# Design review of a minibinder against an actinomycete SnoaL-like domain protein

The binder covers a surface of helices and an adjoining strand on a SnoaL-like domain-containing protein from Actinomycetes. Much of this surface is nonpolar, with several arginines around it.

Target sequence: MTTSNRRALLLSASIATGAALGLSTTASPGHAGPPGTPDGSPGGGRGRGREERNRQLVMAAFARQNSGGSFYDILADDVRWSIVNGRTYDSRAEFLAEGSAPILDRLRTILRMRPLQVWTDGDTVIVHFEADAVALDGLAYHNEYCWILRMRANQVFRVHAFLDMVAVANLVDRVKLPAGR

Starting binder, 69 residues: MFDEFMERLNERMDERVREAAEAGRAPRNEDEAFEIFKELFRELEKEMGVDFYMNDEIIRILLRGYLDS

Predicted complex (target, then binder):
Amino acid sequence: MTTSNRRALLLSASIATGAALGLSTTASPGHAGPPGTPDGSPGGGRGRGREERNRQLVMAAFARQNSGGSFYDILADDVRWSIVNGRTYDSRAEFLAEGSAPILDRLRTILRMRPLQVWTDGDTVIVHFEADAVALDGLAYHNEYCWILRMRANQVFRVHAFLDMVAVANLVDRVKLPAGR
Amino acid sequence: MFDEFMERLNERMDERVREAAEAGRAPRNEDEAFEIFKELFRELEKEMGVDFYMNDEIIRILLRGYLDS
Repeated sequence: MTTSNRRALLLSASIATGAALGLSTTASPGHAGPPGTPDGSPGGGRGRGREERNRQLVMAAFARQNSGGSFYDILADDVRWSIVNGRTYDSRAEFLAEGSAPILDRLRTILRMRPLQVWTDGDTVIVHFEADAVALDGLAYHNEYCWILRMRANQVFRVHAFLDMVAVANLVDRVKLPAGR
Repeated sequence: MFDEFMERLNERMDERVREAAEAGRAPRNEDEAFEIFKELFRELEKEMGVDFYMNDEIIRILLRGYLDS
């Protein structure tokens, strides 16, 4: 769709309800919108378009996690990931191997990550979410998270992860990994 | 999959809004647009056999992205 700003079109239709928009141009599907995009305005504030892009990228990562992919594909190779009352990891590879794998490898199902609230301030995205899975022992793993994500170049390069570390310890203590792990 | 889902959702929303406008019933505000967008979101989830576990607040955030694009 080549509409330059759908919000502006919505507001225009609301105000002028049927007046000027009663013309046959609205009956010309596909091209009834305004002429080509003027160089867009950033919508009333510096960085609002970037904030929307960052929010969309993070929500897409949650959607990937929930549909058979991985949230962590959004991470920069050199991401720094800090876990409350836990460790800091200094790369994507280190975090995946030593941070997330101990949890994920103990699960029978994907880890579902249900976003509850999202805030954006510049290049920072904050997500409050719940996560659920069935562990290898058949019992539930449930947790509640707040991730503070710093964005750069469409990737996450810094994370502060807050979650219930008692729930993590319980999972790790009660579920043994298969031999060779 | 989510990129394709959102592309299809946005196309459906464009079509639905255009049809409503032609009938003189364009959504008048963000709340009315949200009800349409949410309906389409849930319909498309069912058609594609996916569940993204997104609540009303998150879907409204996605609507705002649609409106500002």

At the outset, the binder touches the target's N-terminal helix at Arg6, Arg7 and Leu10, a helical stretch from Glu52 to Ser67, and the strand from Arg112 to Leu116. All structures and binding effects here, however plausible, are computed rather than measured. Each candidate mutates the template, meaning the best binder so far, and is compared with it.

1. With Glu57Phe, the binder is predicted to bind less strongly. Glu57, in its third helix, only grazes target Leu116 and Gln117, whereas phenylalanine rests against Gln117. That contact may be too little reward for replacing a well-solvated carboxylate with a nonpolar ring.

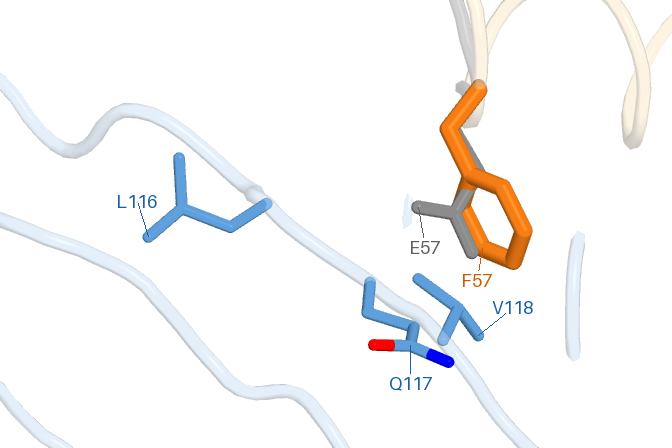
Glu57Phe is shown with the old side chain in gray, the new one in orange, and target Leu116, Gln117 and Val118 in blue. Here and below, any dashes link polar atoms that lie close in one sampled model; the text counts only contacts that most of the models share.

2. For Ile58Val, the computed effect on binding is unfavorable. Ile58, also in the third helix, lies against target Met59 and Pro115. The shorter valine keeps Pro115 but exchanges Met59 for Leu116, and binder Asn55 loses its hydrogen bond to the target's Leu116 backbone. A new contact between binder Ile61 and target Val118 apparently cannot compensate.

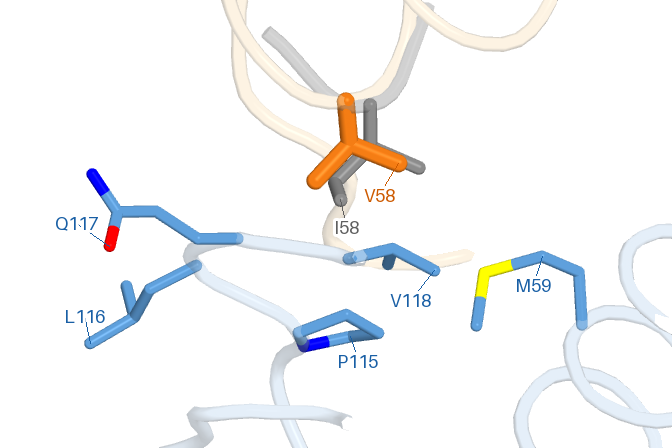
Ile58Val is shown with target Met59 and Pro115 through Val118.

3. If Glu30Arg/Tyr53Leu is tested, it is expected to come out far ahead, and it becomes the template. Position 30, in the second helix, trades a marginal contact with target Arg7 for one with Leu23. In the binder's loop, Leu53 meets target Asn66, Arg112 and Arg114, as tyrosine did. The pose shifts, adding salt bridges from binder Asp51 and Arg64 to target Arg112 and Glu52, respectively, and a hydrogen bond from binder Asn55 to the target's Pro115 backbone. The smaller leucine may seat the loop better, but this candidate cannot separate the two mutations.

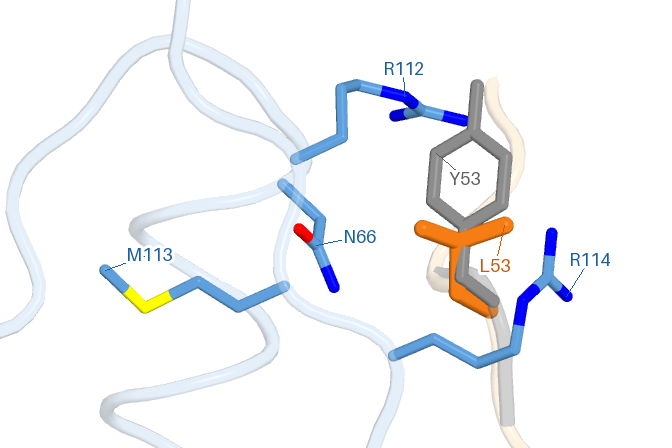
Tyr53Leu is shown with target Asn66, Arg112, Met113 and Arg114.

4. Given Leu62Phe, the binder is predicted to bind more strongly, and the mutation is carried forward. Leu62, in the third helix, scarcely reaches target Gln56 and Met59, while phenylalanine settles against Met59 and Ala60, plausibly filling an underused nonpolar patch. As the pose adjusts, binder Asp3 pairs with target Arg64, although salt bridges to target Arg6 and Arg112 are lost.

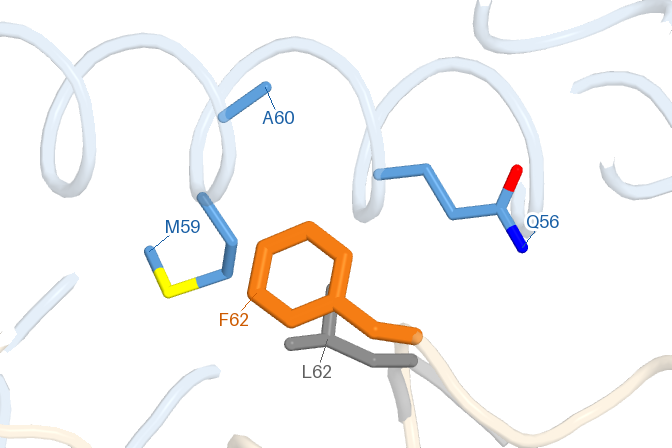
Leu62Phe is shown with target Gln56, Met59 and Ala60, the old binder overlaid on the new pose.

5. The modelled verdict on Ile58Phe is unfavorable. The ring keeps isoleucine's contacts with target Met59, Pro115 and Val118 and adds Leu116 and Gln117, but the binder shifts and its Asn55 loses the hydrogen bond to the target's Leu116 backbone. Both a smaller and a larger residue cost this bond, suggesting that isoleucine sets the spacing against the strand.

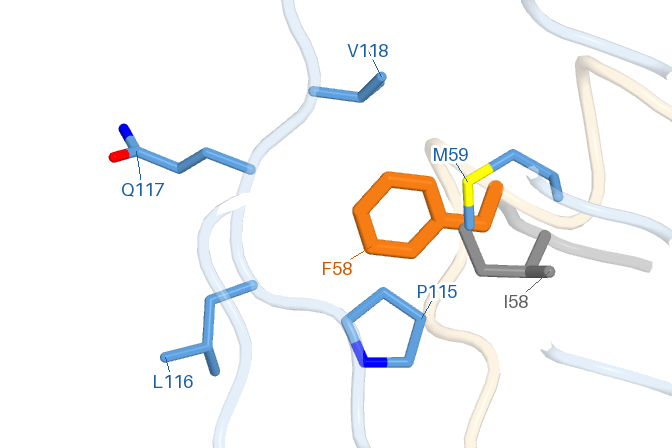
Ile58Phe is shown with target Met59 and Pro115 through Val118.

6. Phe52Tyr/Phe62Tyr is expected to fall far behind the template. Binder Phe52, in the loop, normally covers target Ala63 and Ser67, and binder Phe62 covers target Met59 and Ala60. The candidate cannot be placed reliably, so its contacts are unknown. Burying a hydroxyl without a partner could be costly at either site, but neither mutation is tested alone.

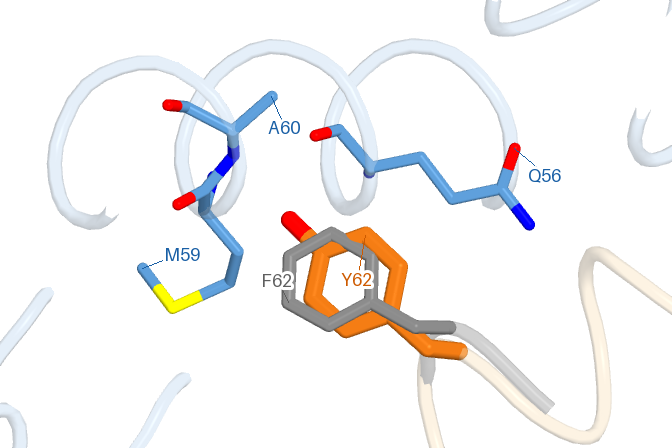
Phe62Tyr is shown with target Gln56, Met59 and Ala60, the candidate overlaid on the template's pose.

7. With Ala21Ser, the binder is predicted to bind about as strongly, and the template stays. Neither residue at this first-helix position makes lasting contact with the target, which probably explains why the added hydroxyl matters little despite a shift in pose.

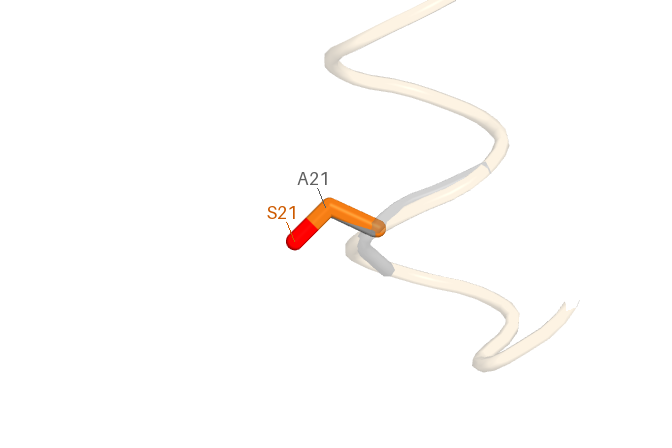
Ala21Ser is shown with the old binder overlaid on the new pose and no target residue near enough to draw.

8. For Asn55Met/Glu57Ala, the computed effect is strongly unfavorable. The hydrogen bond from binder loop residue Asn55 to the target's Leu116 backbone disappears, as does the light touch of binder Glu57 on that strand. Neither replacement holds a contact, and the binder adopts a different pose. Methionine cannot reproduce the amide's hydrogen bonding, a likely cause, although the alanine may contribute.

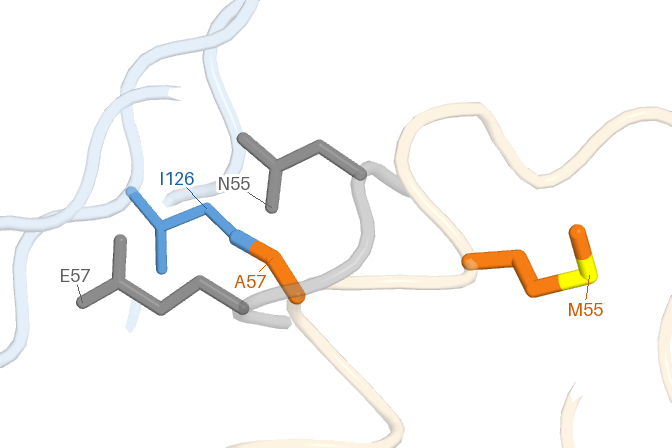
Asn55Met/Glu57Ala is shown with target Ile126, the old binder overlaid on the new pose.

9. If Tyr66Thr is tested, it is expected to trail the template. The pose shifts, but neither the template's tyrosine nor the threonine touches the target consistently, so contacts do not explain the result. Threonine, being beta-branched, may suit the binder's third helix less well.

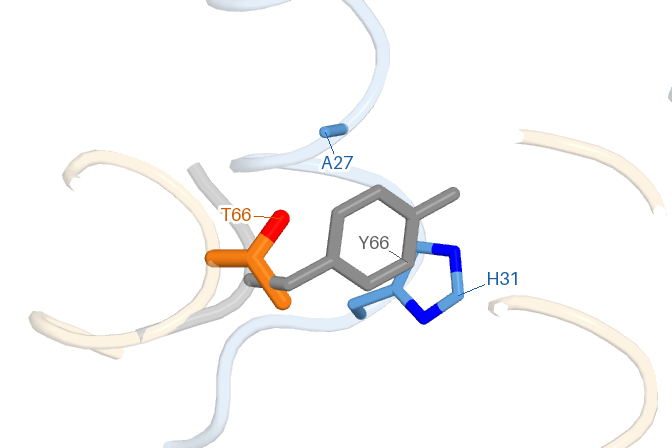
Tyr66Thr is shown with target Ala27 and His31, the old binder overlaid on the new pose.

10. A binder carrying Met54Arg is predicted to bind far less strongly. Its loop residue Met54 nestles against target Phe62 and Ala63, and with arginine no dependable pose emerges. A positive charge is presumably hard to bury on this nonpolar patch, especially with target arginines nearby.

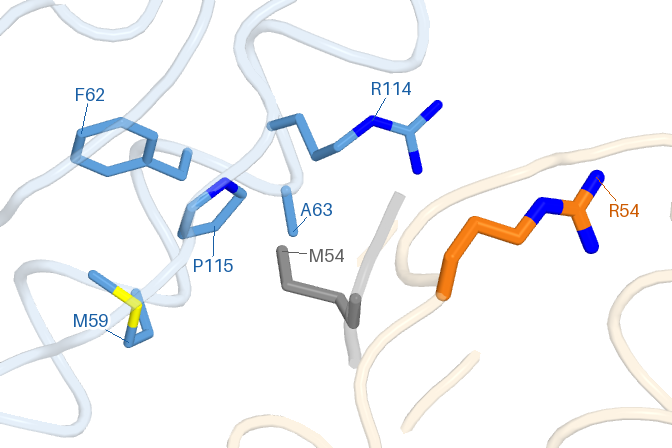
Met54Arg is shown with target Met59, Phe62, Ala63, Arg114 and Pro115, the candidate overlaid on the template's pose.

11. The modelled verdict on Ile61Tyr/Gly65Leu is strongly unfavorable. In the third helix, Tyr61 keeps isoleucine's contact with target Arg55 and hydrogen-bonds to the backbone of target Glu52 and Gln56. Binder Leu65 reaches target Gln56, where glycine had no stable contact. The binder shifts and gains contacts near the target's N-terminus, but its Phe62 leaves target Ala60 and its Asp3 leaves target Arg64. The added bulk may pry it from a better fit.

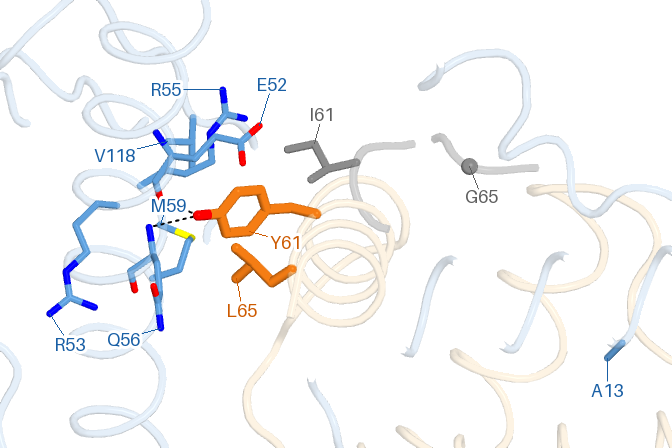
Ile61Tyr/Gly65Leu is shown with target residues including Glu52, Arg55, Gln56 and Met59.

12. Leu53Phe is expected to come out behind the template. Both side chains meet target Asn66, Arg112 and Arg114, but the pose moves and binder Asp51 loses a backbone hydrogen bond to target Arg112. An aromatic ring may fit this loop site less comfortably than leucine.

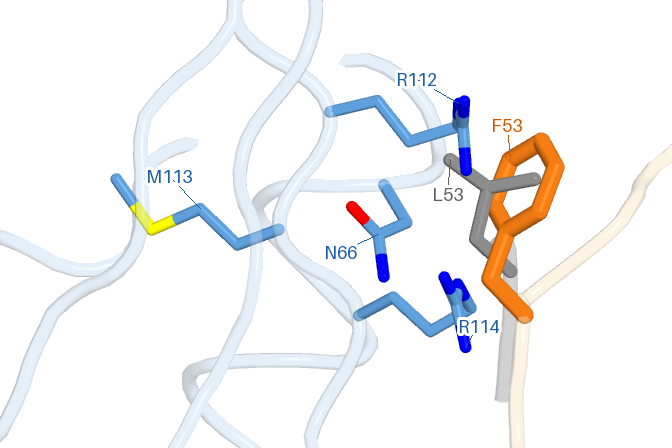
Leu53Phe is shown with target Asn66, Arg112, Met113 and Arg114.

13. With Ala26Leu, predicted binding is about as strong as before, and the mutation is not kept. The pose shifts, yet neither residue in this binder loop engages the target steadily, so the extra nonpolar surface seems to find no partner.

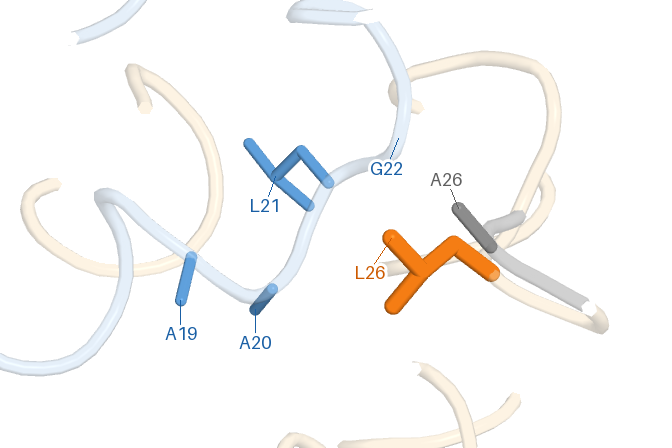
Ala26Leu is shown with target Ala19 through Gly22, the old binder overlaid on the new pose.

14. For Arg30Glu, the computed effect is favorable, and this reversion becomes the template. Binder Arg30 has no stable partner, whereas glutamate forms a salt bridge with target Arg7. In the shifted pose, binder Asp14, Pro27 and Leu67 regain target Arg6, Leu10 and Arg7, respectively, while bonds to target Glu52 and Gln56 are lost. An acid appears to suit this basic helix, which points to Tyr53Leu as the source of the gain in candidate 3.

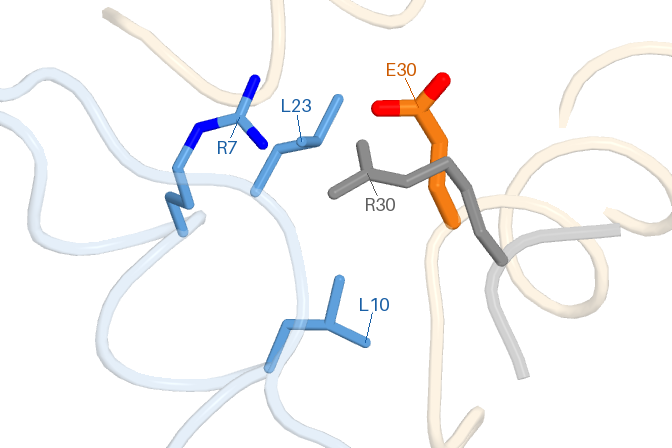
Arg30Glu is shown with target Arg7, Leu10 and Leu23, the old binder overlaid on the new pose.

15. If Asp14Asn/Phe52Ala is tested, it is expected to lag behind the template. In the first helix, neutral Asn14 only brushes target Arg6, where aspartate made a salt bridge. Binder Ala52 retains the backbone hydrogen bond to target Asn66 but gives up the ring's packing against Ala63 and Ser67. Either loss, or both, could be responsible.

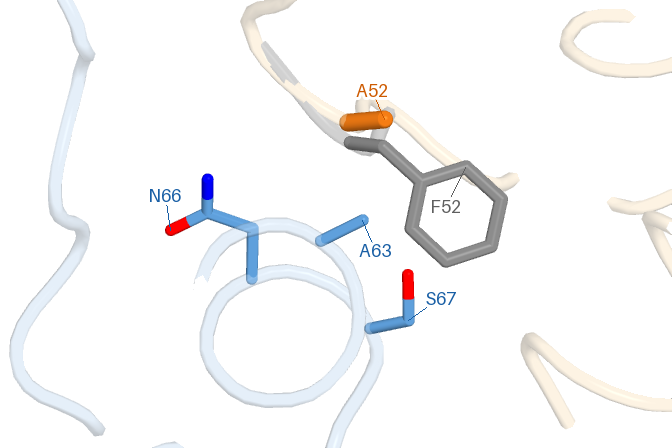
Phe52Ala is shown with target Ala63, Asn66 and Ser67.

16. Given Pro27Glu, the binder is predicted to bind far less strongly. Its Pro27 sits against target Leu10, and the glutamate candidate has no trustworthy placement. Proline probably supplies both a nonpolar contact and loop rigidity, neither of which a flexible, charged residue readily replaces.

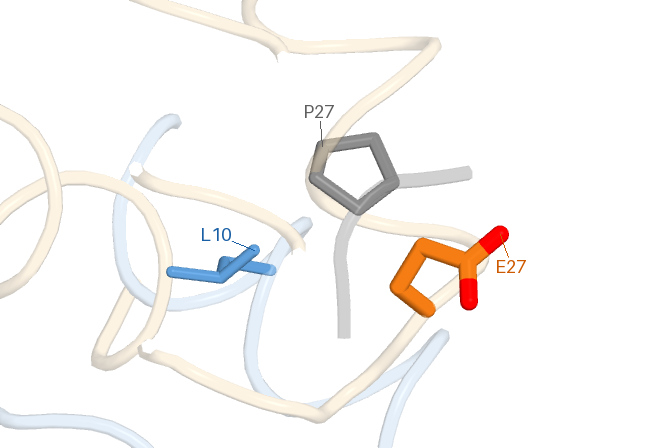
Pro27Glu is shown with target Leu10, the candidate overlaid on the template's pose.

The best design is candidate 14, which differs from the start by Tyr53Leu/Leu62Phe. Its interface is modelled with confidence, and it is predicted to bind far better than the starting binder.

Final binder: MFDEFMERLNERMDERVREAAEAGRAPRNEDEAFEIFKELFRELEKEMGVDFLMNDEIIRIFLRGYLDS

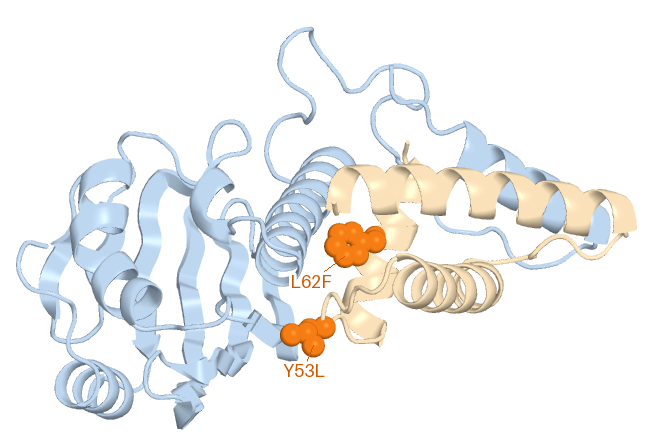
The final complex is shown with the target in pale blue, the binder in pale orange, and the side chains from Tyr53Leu/Leu62Phe as orange spheres.

The predictions favor a closely fitted nonpolar center. Binder Phe52, Met54, Ile58 and Phe62 cover the target helix from Met59 to Ser67 and nearby Pro115. Binder position 53 does best with leucine, 58 with isoleucine and 62 with phenylalanine, while Asn55 supplies an amide that bonds to the target strand's backbone. At the target's N-terminal helix, the models favor acids at binder positions 14 and 30, facing target Arg6 and Arg7, and proline at 27 against target Leu10.

They disfavor arginine at binder position 54, glutamate at 27, threonine at 66 and phenylalanine at 53, 57 or 58. Paired mutations also caution against hydroxyls on the rings at 52 and 62 and extra bulk at 61 and 65. On this surface, added contacts are often predicted to be a poor trade when they displace existing packing or hydrogen bonds.